Researcher: This site mixes exposed aromatic rings with an acidic side chain and a loop bearing proline and methionine, so a binder must cover greasy surface while satisfying polar groups. The target is a cyclophilin TM1367-like domain-containing protein from Chloroflexota.

Its sequence is: MEGRKIRIEIEGLEFTIEINSTQLADLVWDKLPMEASINLWGDEIYFQTDIEFEPNDLKQVVGIGDVAFWPPGKALCLFFGQTPMSTRDEIRPASGVDVFGKLLVEPKLLKVVKPGQSINLAKVQDLS

The starting minibinder, of 88 residues, is: MKKEEFLKKVLELVEKAPKDSTIEFEFEGNKFTMSIRRFINEEGEPAVIAIVNKEDKKVMLKIIETFEGDNIKIETYGFEKLEELLNQ

In silico complex, binder last:
């Protein structure tokens, strides 16, 4: 069973993410389309939203390709490598995040993005 | 104390730093990278700051800067590992 897909565009780089079936994922889905200016924190793309959500299971360690929500900034986060908090063996966000999706692109391809670039997110509709 | 002097230097650098910047600095022969992550909330523009020993890339200190009314609230994590390093 495949989850819902979101198309993402960052100044000529286009890819998709797949999101899960959680309440958080539904809130993200219902806010699409989105447009923002990206921030970088090591190999993490993030941008703030107006999503109101209080997760009850925050992760202090994530995987490469994870897509998550960071409550302090109401931010969506795309992890594509090491962050400033990472250890050799673990990718660590600034603080606890709620993982709700995954990149469907090779994460290393995101290393070309620069802070301040526009990011656009839109629903991918499947044929039924 | 070395830890108080270290924190004072870090906070001075944070105050002058550009948003979401990475700064290299030296303190008593040790080199560090400071990565600053600012964000906006209802109370202002707080920050999460990671201080990393440049040689071994171990996180020495995490600082969370928030607001409580007109006052800035500082929380620190991992200071014990930093104290070990500075007292060698």
């Amino acid at each position: 069973m495949e989850g819902r897909k979101i198309r993402i565009e960052i100044e000529g780089l286009e890819f998709t993410i797949e999101i899960n079936s959680t309440q958080l994922a539904d809130l993200v889905w219902d806010k699409l389309p989105m447009e923002a200016s990206i921030n970088l924190w090591g190999d993490e793309i993030y941008f703030q939203t107006d999503i109101e959500f209080e997760p009850n299971d925050l992760k202090q360690v994530v995987g490469i390709g994870d897509v998550a929500f960071w409550p302090p900034g109401k931010a969506l986060c795309l992890f594509f490598g090491q962050t400033p908090m990472s250890t050799r063996d673990e990718i660590r966000p600034a603080s606890g995040v709620d993982v709700f999706g995954k990149l469907l692109v090779e994460p290393k391809l995101l290393k070309v993005v620069k802070p301040g670039q526009s990011i656009n997110l839109a629903k991918v509709q499947d044929l039924s | 104390m070395k830890k108080e002097e270290f924190l004072k230097k870090v906070l001075e650098l944070v105050e002058k730093a550009p948003k979401d910047s990475t700064i290299e600095f030296e303190f008593e022969g040790n080199k560090f990278t400071m990565s600053i992550r600012r964000f906006i909330n209802e109370e202002g523009e707080p920050a999460v700051i990671a201080i990393v020993n440049k040689e071994d890339k171990k996180v020495m200190l995490k600082i969370i800067e928030t607001f409580e009314g007109d006052n800035i609230k500082i929380e620190t994590y991992g200071f014990e590992k930093l104290e070990e390093l500075l007292n060698q």

Modeller: Every structure and binding outcome here is a computed prediction, with nothing measured.

Researcher: What does D20N do? The binder's Asp20, in a loop, hydrogen-bonds to target Tyr46.

Modeller: It is predicted to strengthen binding and is carried forward. Asn20 reaches both Tyr46 and Asn39 of the target, and the binder's Arg38 gains a backbone hydrogen bond to Tyr46. The amide probably helps by donating as well as accepting hydrogen bonds.

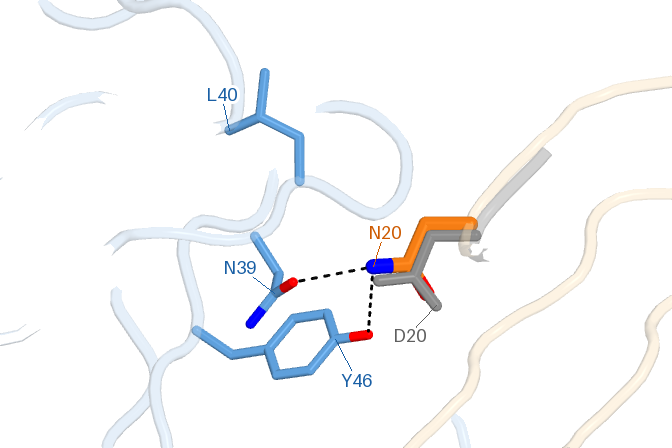
D20N near target Asn39, Leu40 and Tyr46, with the old side chain gray, the new one orange and target residues blue. Each close-up shows one of several predicted models, with close polar atoms joined by dashes; the description keeps to bonds found in a majority of the models.

Researcher: And I36E+F39L, on the binder's second strand? Ile36 grazes target Trp41, while Phe39 rests against target Trp70, Pro72 and Gly73.

Modeller: Computed binding goes down sharply. The binder shifts: Glu36 makes a backbone hydrogen bond to target Trp41, and Leu39 meets target Tyr46, Gln48, Trp70 and Gly73. Binder Ile40 loses its backbone bond to Gln48, and binder Val59 leaves target Met85. Either change could be responsible.

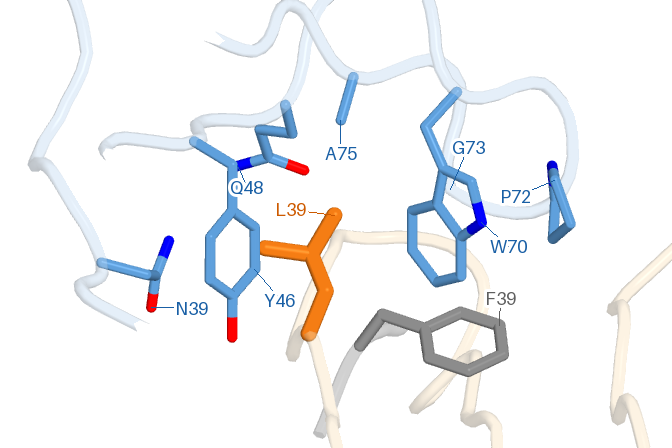
F39L with target Tyr46, Gln48, Trp70, Pro72 and Gly73.

Researcher: What about S35M+I40Y on that strand? Ser35 sits against target Pro84, and Ile40 has that backbone bond to target Gln48.

Modeller: The pair is predicted to destabilize the complex greatly, and the binder cannot be placed reliably. Both side chains grow, so crowding is plausible, though neither is tested alone.

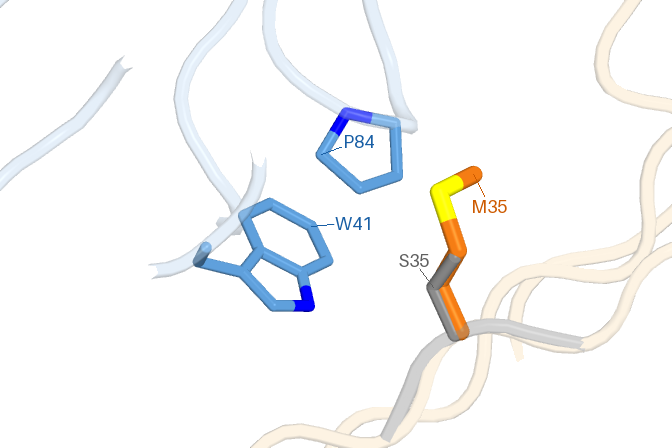
S35M near target Trp41 and Pro84, laid onto the earlier design's pose.

Researcher: E42Q alters a binder loop residue with no consistent target contact. How does it fare?

Modeller: Computed binding falls a long way. Gln42 hydrogen-bonds to target Asn39 and the Leu40 backbone, and touches target Pro115. But the binder's Ile40, Val48 and Val59 let go of target Gln48, Trp70 and Met85, respectively. The new contacts apparently fail to repay those losses.

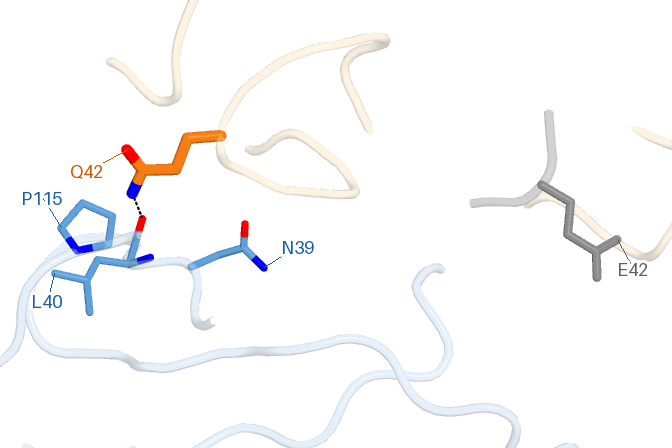
E42Q near target Asn39, Leu40 and Pro115, with the old binder laid onto the new pose.

Researcher: What happens with R37Y? Arg37, on the binder's second strand, lies against target Trp41, Tyr46, Trp70 and Ala94, and forms a salt bridge with target Glu44.

Modeller: It is predicted to weaken binding severely, leaving no dependable pose. Arginine's flat, positive tip suits both aromatic rings and a carboxylate. Tyrosine lacks the charge, and its rigid ring may fit poorly.

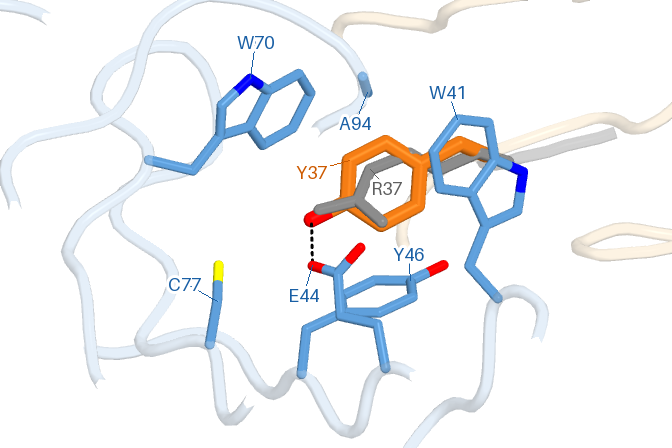
R37Y among target Trp41, Glu44, Tyr46, Trp70 and Ala94.

Researcher: And I36L, where the binder only brushes target Trp41?

Modeller: Computed binding drops steeply, and the binder's position becomes uncertain. That faint contact does not explain so large an effect.

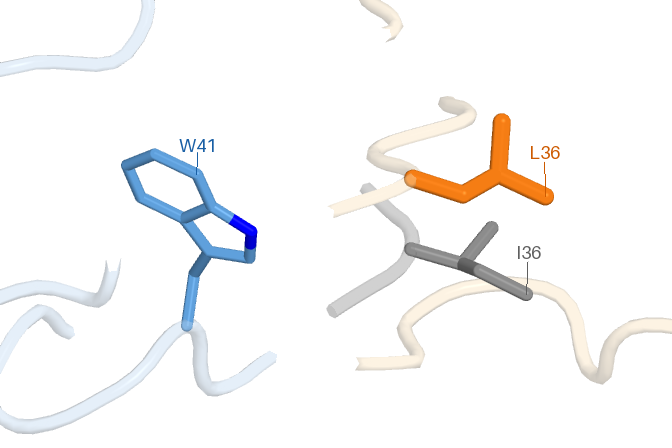
I36L beside target Trp41.

Researcher: R37Q+F39I replaces the arginine paired with target Glu44 and the phenylalanine against target Trp70. What follows?

Modeller: This is predicted to destabilize the complex badly, with no trustworthy placement. Glutamine cannot form the salt bridge and isoleucine offers no ring, so both may contribute.

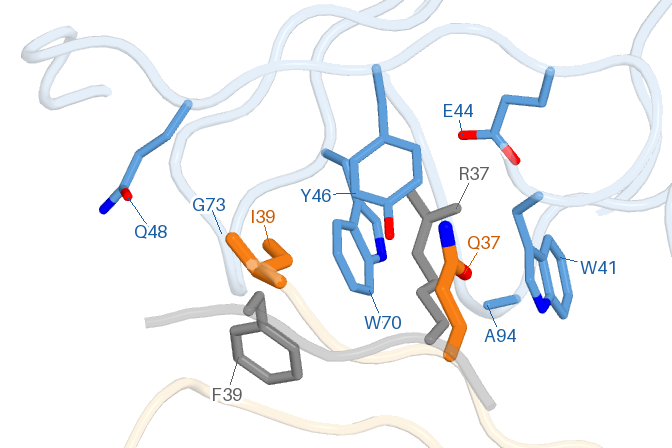
R37Q+F39I with target Trp41, Glu44, Tyr46, Gln48 and Trp70.

Researcher: How about I36M, again at that light contact with target Trp41?

Modeller: Computed binding goes far down. Met36 still only skims the ring, so the contacts offer no explanation.

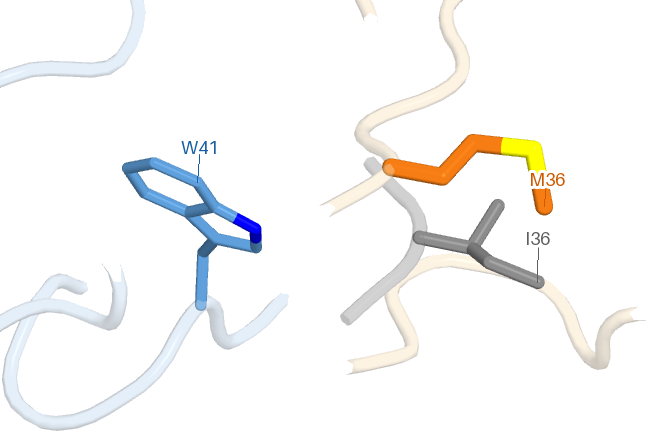
I36M next to target Trp41.

Researcher: What does N20L do? The binder's Asn20 hydrogen-bonds to target Asn39 and Tyr46.

Modeller: It is predicted to weaken binding greatly, and no convincing pose emerges. Leucine is similar in size but its side chain cannot hydrogen-bond, which suggests this position needs a polar group.

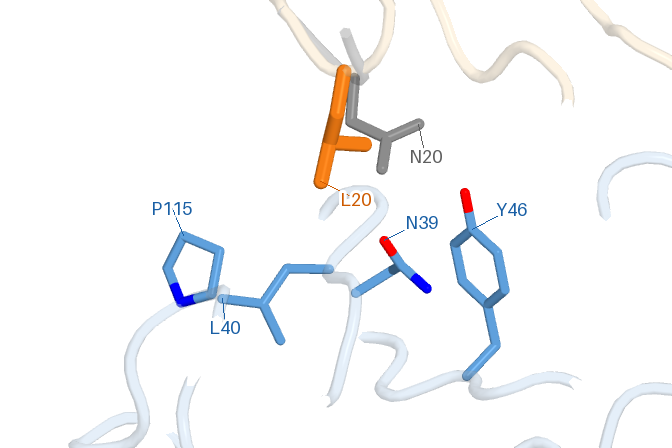
N20L near target Asn39, Leu40 and Tyr46, laid onto the earlier design's pose.

Researcher: And R38L+I40N? These binder residues make backbone hydrogen bonds to target Tyr46 and Gln48, respectively.

Modeller: Computed binding goes down. Leu38 keeps its bond, but Asn40 only grazes target Asn39 and Tyr46. The binder moves, gaining backbone bonds to target Trp41 and Asn39 while losing packing on target Pro84 and Trp70. That trade may be the cost, but I cannot assign it to one change.

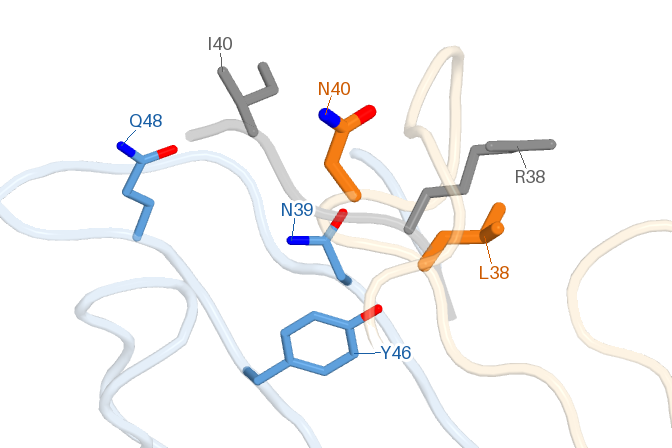
R38L+I40N with target Asn39, Tyr46 and Gln48.

Researcher: What about R37L, where the binder's arginine meets the target's aromatic rings and Glu44?

Modeller: It is predicted to weaken binding. Leu37 still touches target Trp41, Tyr46 and Trp70, but loses Ala94 and the salt bridge. Hydrophobic packing seems to do only part of arginine's job.

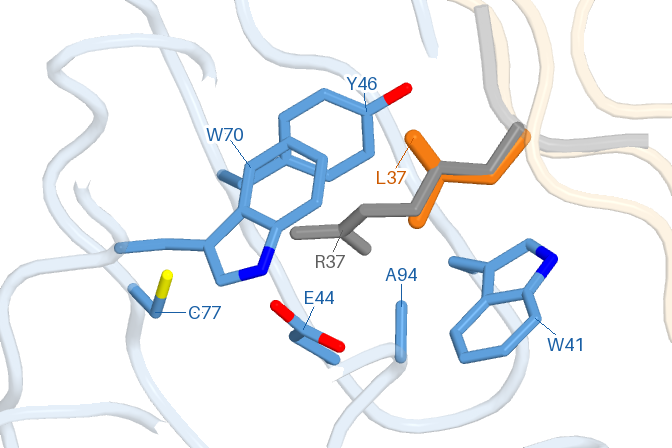
R37L among target Trp41, Glu44, Tyr46, Trp70 and Ala94.

Researcher: R37A+I40V shortens that arginine and the isoleucine whose backbone bonds to target Gln48. What is the result?

Modeller: Computed binding falls heavily, and the pose is unresolved. Alanine can neither cover the rings nor pair with target Glu44, a likely cause, though valine's share is unknown.

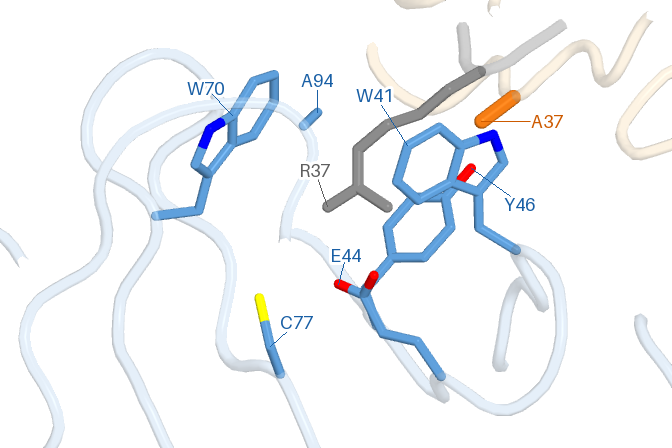
R37A with target Trp41, Glu44, Tyr46 and Trp70.

Researcher: And R37M+R38S, replacing both the binder's salt bridge to target Glu44 and the residue backbone-bonded to target Tyr46?

Modeller: The pair is predicted to destabilize the complex strongly. Met37 packs against the three rings without a salt bridge, and Ser38 keeps the backbone bond. The missing charge may matter, but leucine at 37 also lacks it and costs less, so other effects probably contribute. The best design so far still carries only D20N.

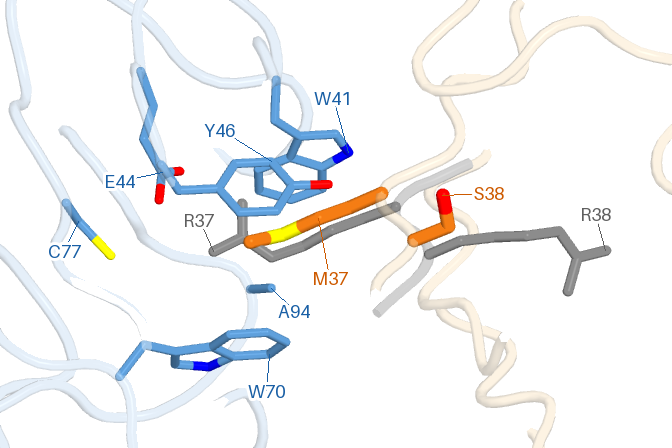
R37M+R38S with target Trp41, Glu44, Tyr46 and Trp70.

Researcher: What does N53R do? Asn53, on the binder's third strand, has no lasting target contact.

Modeller: Computed binding goes up, and the change stays. Arg53 hydrogen-bonds to the backbone of target Pro84 and Ser86, probably because it is long enough to reach their carbonyls. Binder Asn20 gains a bond to the target's Leu40 backbone, while binder Glu42 touches target Lys74 and nears the like-charged target Glu54. Some packing on target Gly73, Trp70 and Met85 is lost.

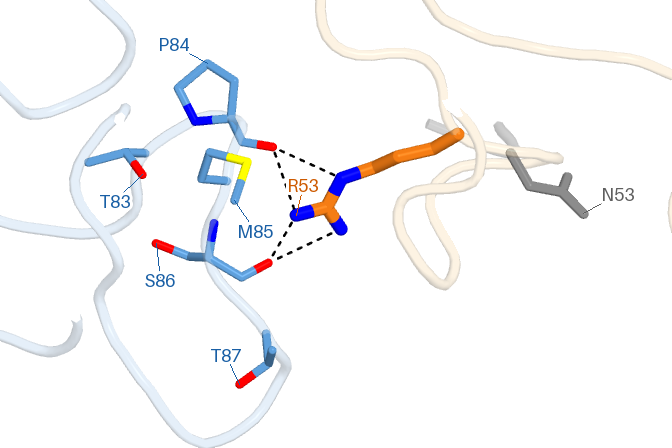
N53R beside the target loop from Thr83 to Thr87.

Researcher: And K62G? Lys62, on the binder's fourth strand, hydrogen-bonds to the backbone of target Ala94.

Modeller: It is predicted to weaken binding considerably. Gly62 makes no regular contact and the binder shifts, although its Glu42 does escape target Glu54. Losing the lysine's anchor probably hurts, and glycine may also loosen the strand.

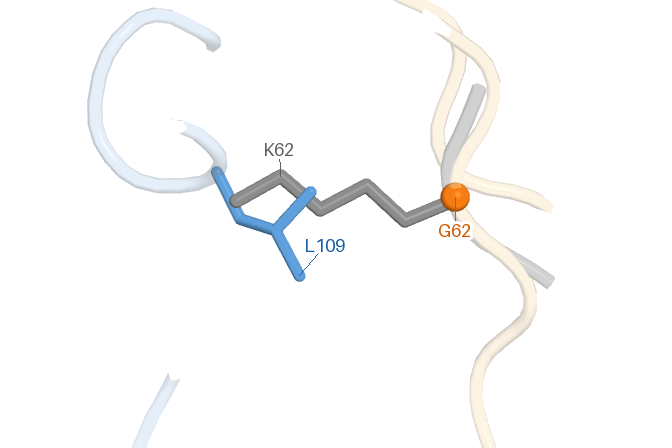
K62G with target Leu109, the old binder laid onto the new pose.

Researcher: What about K58D, at a binder loop position with no persistent target contact?

Modeller: Computed binding plunges, and the binder finds no reliable position. The charge reversal might disturb the loop or longer-range electrostatics, but direct contacts do not account for it.

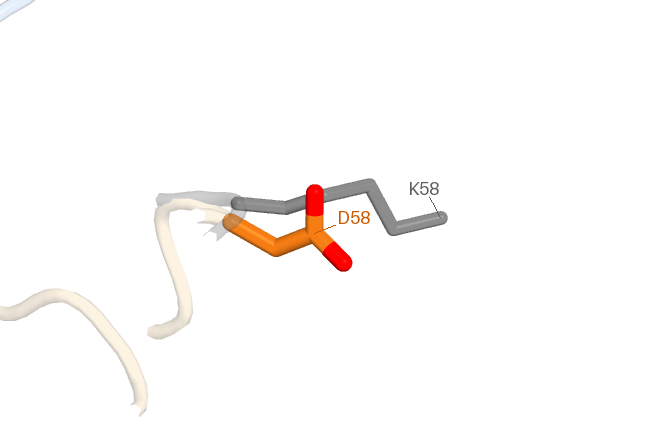
K58D laid onto the earlier design's pose, with no target residue close enough to draw.

Researcher: How does M34A+I36L fare? On the binder's second strand, Met34 has no steady contact and Ile36 brushes target Trp41.

Modeller: It is predicted to stabilize the complex and joins the best design so far. Ala34 makes no steady contact either, and Leu36 only grazes Trp41. Binder Lys62 now packs against target Met85, while binder Glu42 leaves target Lys74. The effect may be indirect, through the binder's own packing. I36L fares badly without M34A and N53R, so context evidently matters, but neither new change can take sole credit.

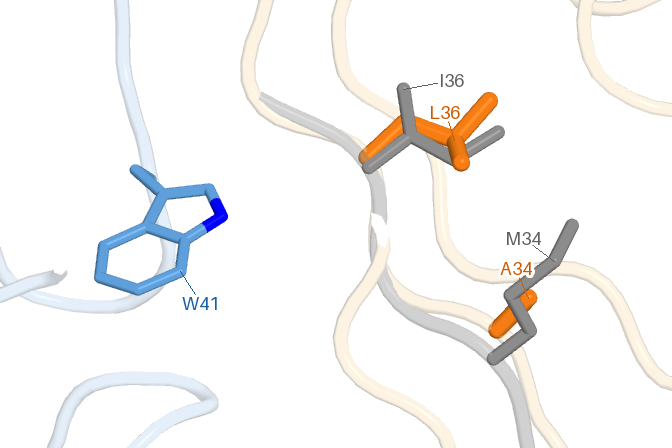
M34A+I36L near target Trp41.

Researcher: And R38M, where the binder's backbone bonds to target Tyr46?

Modeller: Computed binding is essentially unchanged, so Arg38 stays. Met38 keeps the bond, though binder Lys62 slips off target Met85. Leucine and serine also keep that bond, suggesting it depends little on the side chain.

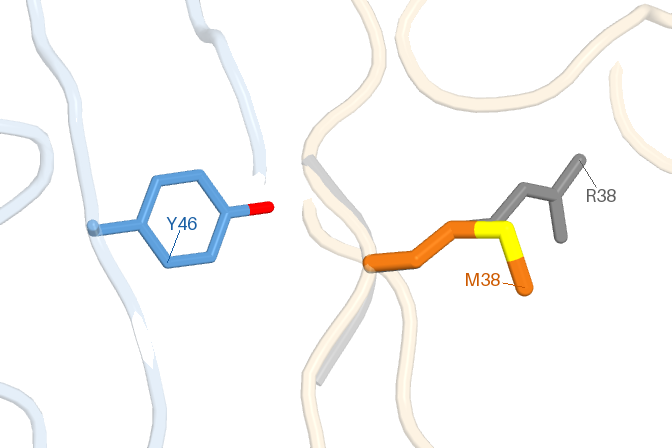
R38M beside target Tyr46.

Researcher: Which design comes out best overall?

Modeller: The one with D20N+M34A+I36L+N53R, which has a confidently modelled interface and is predicted to bind far more strongly than the start.

Its sequence is: MKKEEFLKKVLELVEKAPKNSTIEFEFEGNKFTASLRRFINEEGEPAVIAIVRKEDKKVMLKIIETFEGDNIKIETYGFEKLEELLNQ

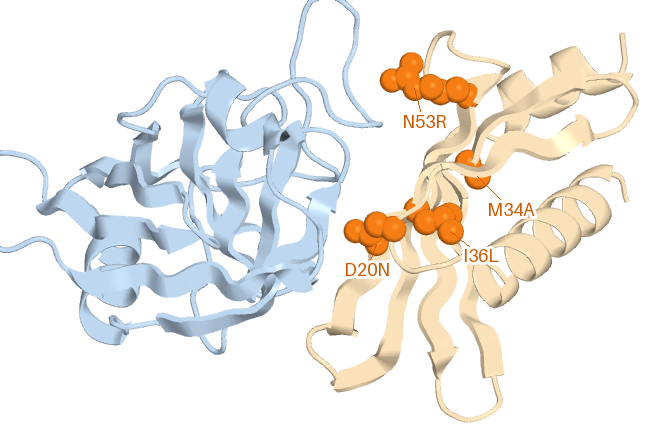
The final complex, with the target pale blue, the binder pale orange and side chains that differ from the start as orange spheres.

Researcher: What does this target want from a binder?

Modeller: The predictions favor arginine at binder position 37, lying among target Trp41, Tyr46 and Trp70 and pairing with Glu44. Beside it, the backbones of binder residues 38 and 40 bond to target Tyr46 and Gln48. Binder position 20 suits a polar amide, while 53 and 62 suit long, basic hydrogen-bond donors that reach target backbone at Pro84, Ser86 and Ala94.

Packing completes the modelled interface: the binder's Phe39 and Ile49 meet target Trp70, its Ser35 and Ile51 meet Pro84, and its Val59 and Lys62 meet Met85. The predictions argue against replacing Arg37 with a neutral residue, putting a hydrophobe at 20, stripping Lys62's side chain, or trading established contacts for peripheral ones. Binder positions 36, 42 and 58 also call for caution, since changes there can sharply lower computed binding despite little direct contact.